# Design review: a minibinder for an aphid FLYWCH-type protein

The target, a FLYWCH-type domain-containing protein from Aphidinae (possibly just one domain of it): MEIVKTNNGGNKICFNGHMYVIKHLGKNKITWCCMKASFLKCTGTMYTELQHDNPVEKNPHYHLPDKEEIKVTKCIQKMKDQVTSSRMINPVEIFTENVSQIETATKDRMPTEDPVKRMLRRQRSKNCPINSTMIEARR

The starting design, a 78-residue minibinder: MKYKTREEIYKKADEILDEMFRILQEEPPLEAYRKMMKLAKEFFEQVGIGLLPEYIIEEFKEFIEKAEKIIEEAEKEQ

The site had a basic helical stretch around target R118, R122 and K126, met by binder helices 1 and 3. Its other flank, around target M35, K36, F39 and L40, met binder helix 2, the following loop and helix 3. All structures and binding effects here are model predictions, and experiments might show otherwise. Each variant was made from, and compared with, the best design so far, called the baseline.

## Helix 1 and the arginine patch

For D14W with D18L, predicted binding went sharply downward. Both binder aspartates had formed salt bridges with target R122, and D14 also with R118. W14 packed against target R118 and M119, while L18 only grazed R138. Hydrophobic side chains probably could not replace the charge pairing on this basic surface.

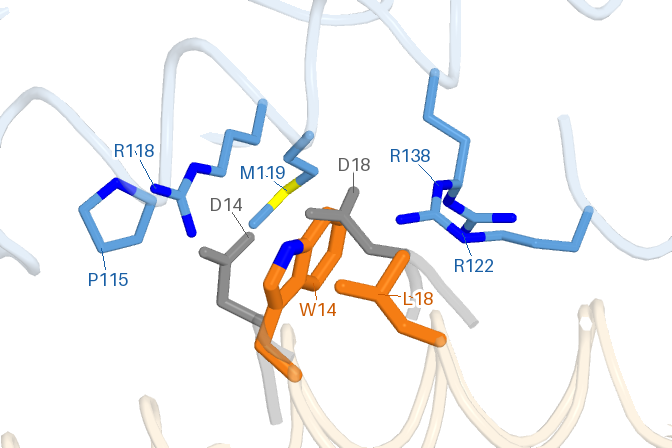
D14W and D18L near target R118, M119, R122 and R138, with old side chains gray, new ones orange and target residues blue. Throughout, dashed lines are the polar contacts of just the one model drawn; only those that persist from model to model count as bonds in the text.

With D14E and M37V, modelled binding got much worse. The complex could not be placed reliably, so there were no new contacts to compare. Glutamate kept the charge at 14 but lengthened its reach, and valine shortened a helix 2 side chain that had rested on target F39. Either could have been responsible.

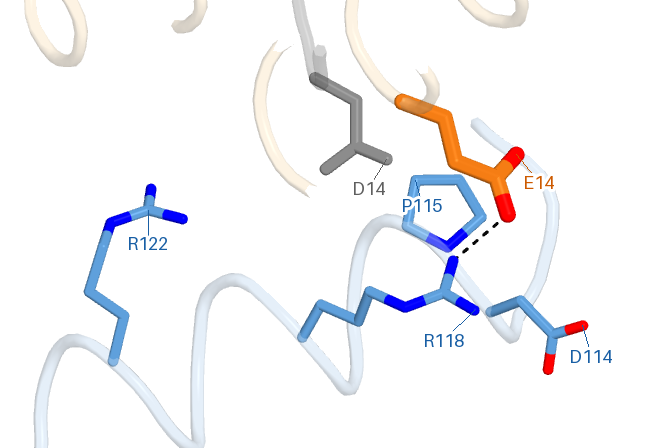
D14E beside target D114, P115, R118 and R122.

## Helix 3 across the site

E54L, K61R and E62Y together left predicted binding about unchanged. Binder L54 kept the packing on target M19, M35 and K36 and removed a negative charge near target E69. R61 reached target V21, while Y62 traded salt bridges with target K80 and K126 for packing on N7, N8 and K126. Gains and losses may have cancelled, and the starting design remained the baseline.

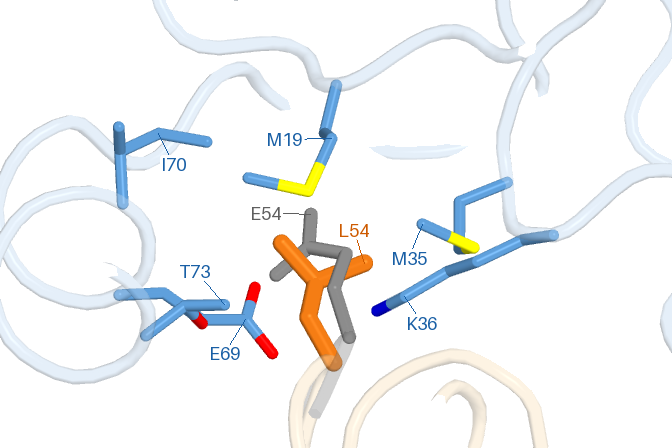
E54L among target M19, M35, K36, E69, I70 and T73.

## The two ends of helix 1

For the R6K and Q25S variant, computed affinity fell steeply. Binder R6 had made a salt bridge with target E69 and a hydrogen bond to the R109 backbone, and Q25 had lain against target I130 and M134. Neither replacement held a lasting contact, suggesting that both were too short to reach their partners.

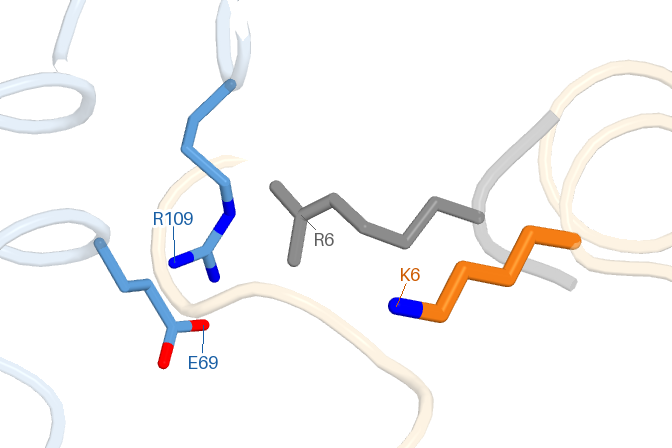
R6K near target E69 and R109.

R6K with L17I rendered the binder far less potent in the prediction. No dependable binding geometry emerged. Binder L17 had only brushed target R122, so the repeated R6K was a suspect, although β-branched isoleucine could also have unsettled the helix.

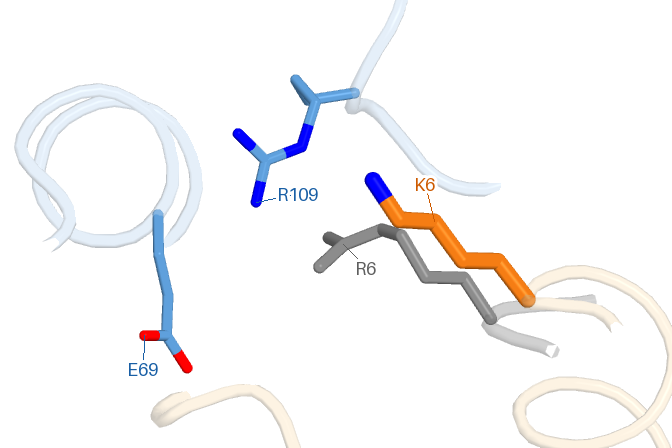
R6K with target E69 and R109.

For R6Q with L24N, the predicted change in binding was strongly downward. The binder's placement was again uncertain. Glutamine could not form the salt bridge with target E69. Binder L24 had no steady target contact, so any harm from asparagine may have come through the binder's own fold.

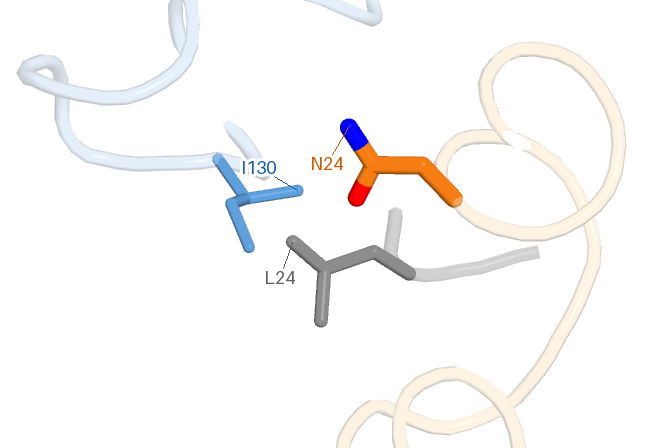
L24N near target I130, with the variant laid onto the earlier design's pose.

When it came to F21R and Q25W, expected binding got far worse. Binder F21 had packed on target R122 and S125, and Q25 on I130 and M134. Without a trustworthy model of the complex, charge repulsion at 21 and crowding at 25 remained only possibilities.

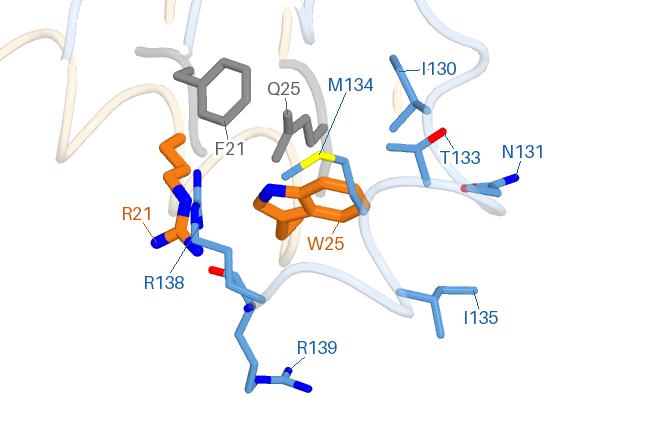
F21R and Q25W near target I130, M134, I135 and R138, with the variant laid onto the earlier design's pose.

## Helix 3 and the preceding loop

E54G with K66Q strengthened predicted binding. Binder G54 gave up side-chain packing but made a backbone hydrogen bond to target E69, without the former like charge. Q66 packed on target K126, where lysine had hydrogen-bonded to the backbone. Relief of repulsion at both positions was a plausible reason, though removing E54's charge had brought no net gain in the earlier leucine variant. This pair entered the baseline.

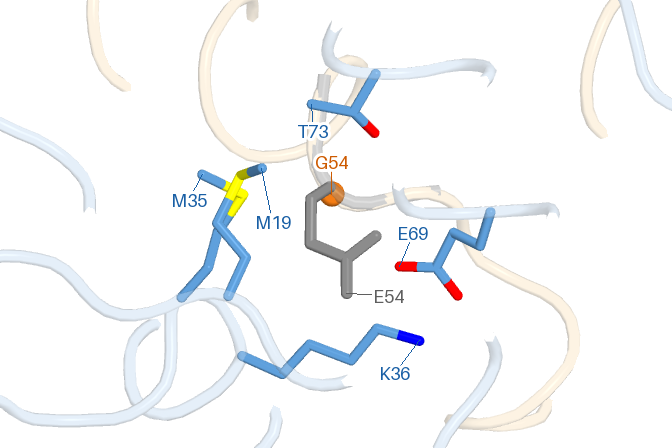
E54G beside target M19, M35, K36, E69 and T73.

For the Y10M, I49E and K61F variant, modelled affinity dropped far below the baseline. Binder I49 had nestled among target K36, L40, C42 and H63 and made a backbone hydrogen bond to K36. E49 kept only the L40 contact. M10 lost tyrosine's hydrogen bond to the target R109 backbone and scarcely reached P111, while F61 added contact with target F39. Putting a charge into the snug position at 49 seemed the likeliest cost.

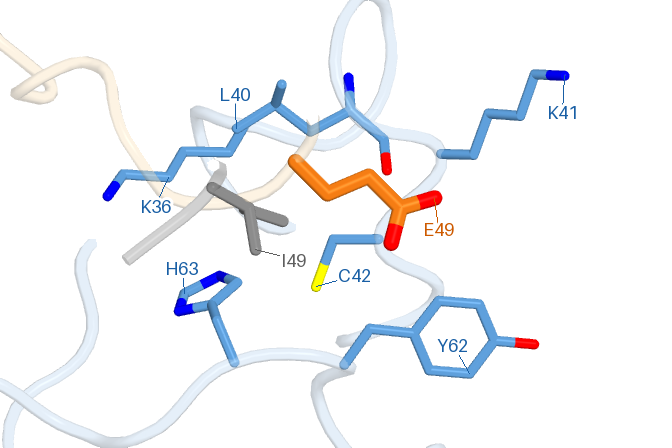
I49E among target K36, L40, C42 and H63.

E59L with K61R was predicted to make the binder much less potent. The model could not settle on a placement. Binder E59 had paired with target K80 and K126, which leucine could not do. Since K61R had appeared in a neutral variant, losing this acid was the more probable cause.

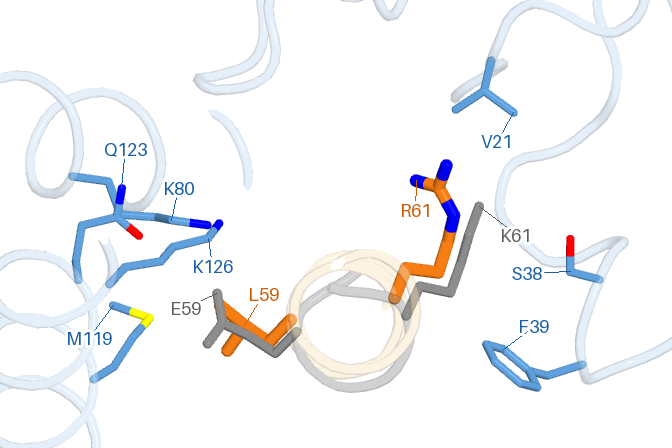
E59L and K61R near target V21, S38, F39, K80 and K126.

With I57V and K61R, computed binding moved steeply downward. Binder I57 had packed on target K36 and L40, whereas the smaller valine touched M35 instead. R61 shifted from target S38 to V21 and F39, and binder E59 lost its salt bridge to K126. Thinner packing at 57 may have mattered, but it was not tested alone.

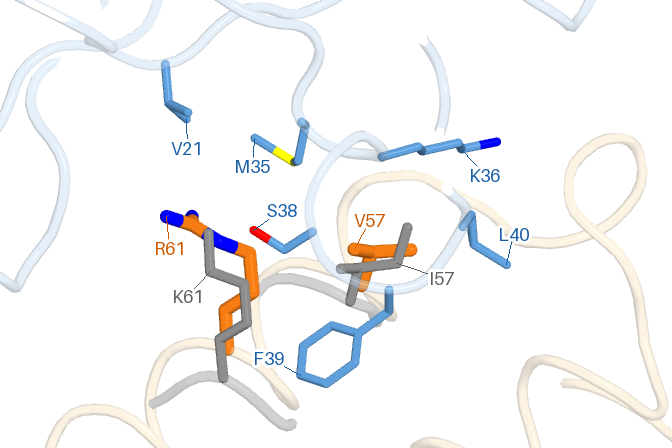
I57V and K61R near target V21, M35, K36, F39 and L40.

## Both flanks of the interface

As for F21L with L52V, predicted binding got better. Binder L21 retained the packing on target R122 and S125 and added K126. V52 preserved leucine's backbone hydrogen bond to target K36 and its contact with L40. Binder L17 and F44 gained packing, while R6, Y10 and D14 lost some contacts. The smaller side chains may have let the binder seat differently, and both were carried forward.

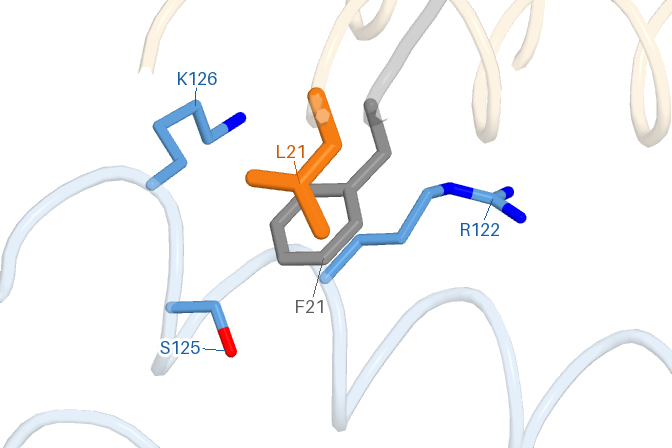
F21L against target R122, S125 and K126.

Y10M, G54Y and E58D strengthened modelled binding. Where glycine had offered only a backbone hydrogen bond, binder Y54 packed among target M19, M35, K36, E69, I70 and T73 and hydrogen-bonded to the M19 backbone. M10 touched target P111, with which Y10 had by then lost contact, and D58 kept the salt bridge to target K12. Binder R6 also regained its bridge to E69. Filling the space at 54 with an uncharged ring was the most persuasive explanation, though not an isolated one. All three substitutions joined the baseline.

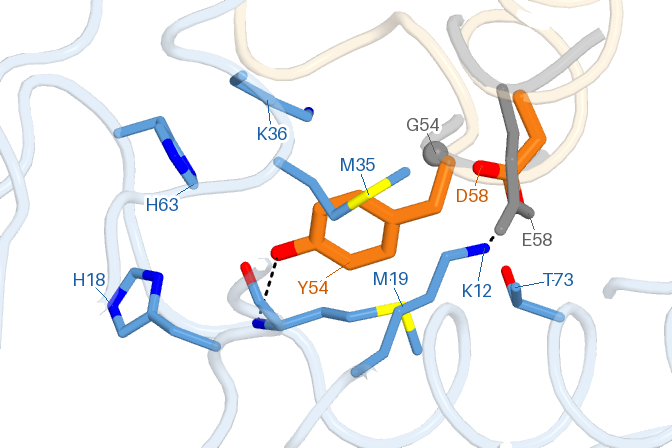
G54Y and E58D among target K12, M19, M35, K36 and T73.

For the L21M and E65P variant, predicted affinity fell. Binder M21 held on to target R122 but not S125, and P65 lost the hydrogen bond to target N8. Proline, lacking a backbone amide hydrogen, may also have distorted helix 3.

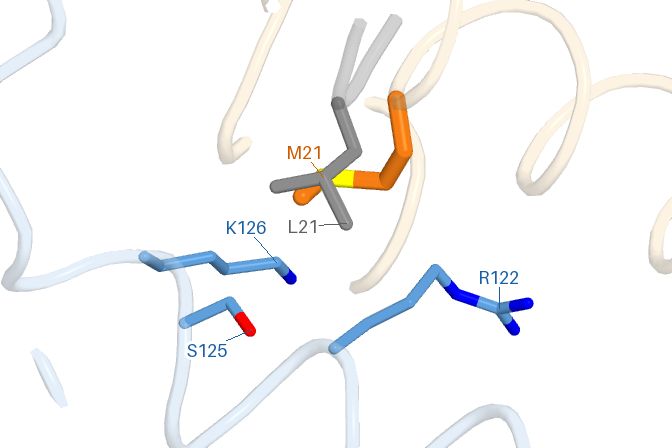
L21M beside target R122, S125 and K126.

P28N with I57L left the binder about equally potent in the model. Binder P28, in a loop, had hardly met target R138, and asparagine made no persistent contact. L57 kept target M35 and K36 but lost L40, while binder M37 and K41 gained packing on F39. These small shifts may have balanced out, and the baseline stood.

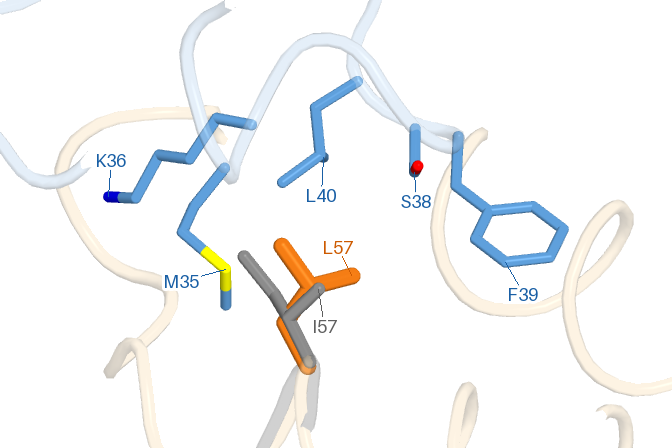
I57L near target M35, K36, F39 and L40.

For P53M, K61R and E62Y, the direction of predicted binding was downward. Binder M53 packed more fully on target E69, and R61 left target S38 and F39 for V21. Y62 still lay against target K126 but forfeited the salt bridges to it and K80. The same substitutions at 61 and 62 had been neutral alongside E54L, so here their losses may have gone uncompensated, or removing the loop proline may have hurt.

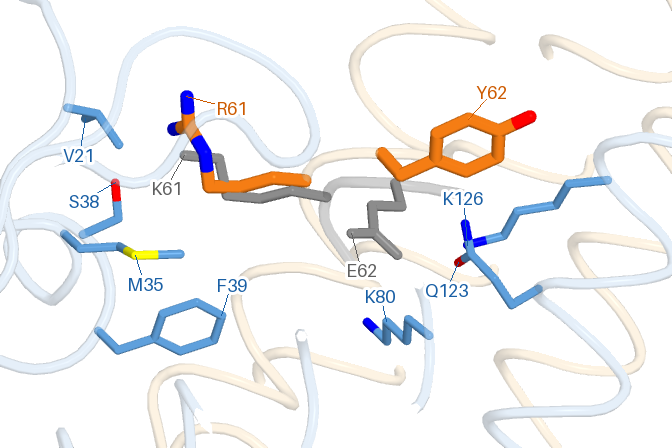
E62Y and K61R near target V21, S38, F39, K80 and K126.

## The assembled interface

The best design carried Y10M, F21L, L52V, E54Y, E58D and K66Q relative to the start. It was predicted to bind far better, with a confidently modelled interface.

Its sequence: MKYKTREEIMKKADEILDEMLRILQEEPPLEAYRKMMKLAKEFFEQVGIGLVPYYIIDEFKEFIEQAEKIIEEAEKEQ

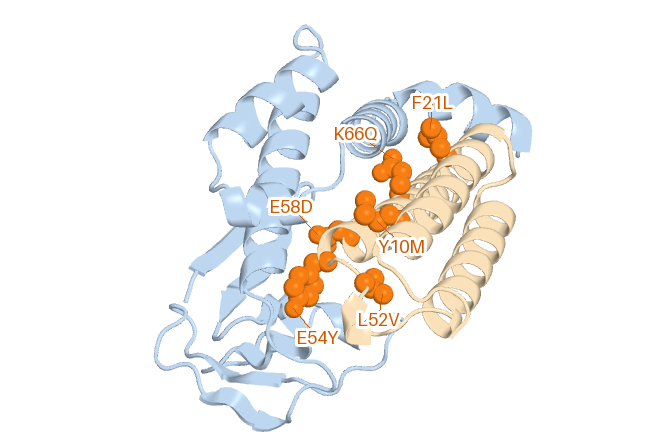
The whole final complex, with the target pale blue, the binder pale orange and side chains that differ from the start as orange spheres.

## What this target wants

The predictions favored acids facing the target's basic residues: binder D14, D18 and E59 at R118 and R122, E62 at K80 and K126, and D58 at K12. They favored keeping arginine at binder position 6, within reach of target E69.

On the other flank, they favored hydrophobic packing around target K36, F39 and L40 from binder F44, I49, V52 and isoleucine or leucine at 57. Tyrosine suited binder position 54, between target M19, M35 and E69. Leucine suited position 21, against target R122, and neutral glutamine suited 66, beside target K126.

Changes to avoid, according to the models, included hydrophobic replacements for the salt-bridging acids, charge at 21 or 49, valine at 57 and proline within helix 3. Every variant combined substitutions, so each single-position preference remains an inference.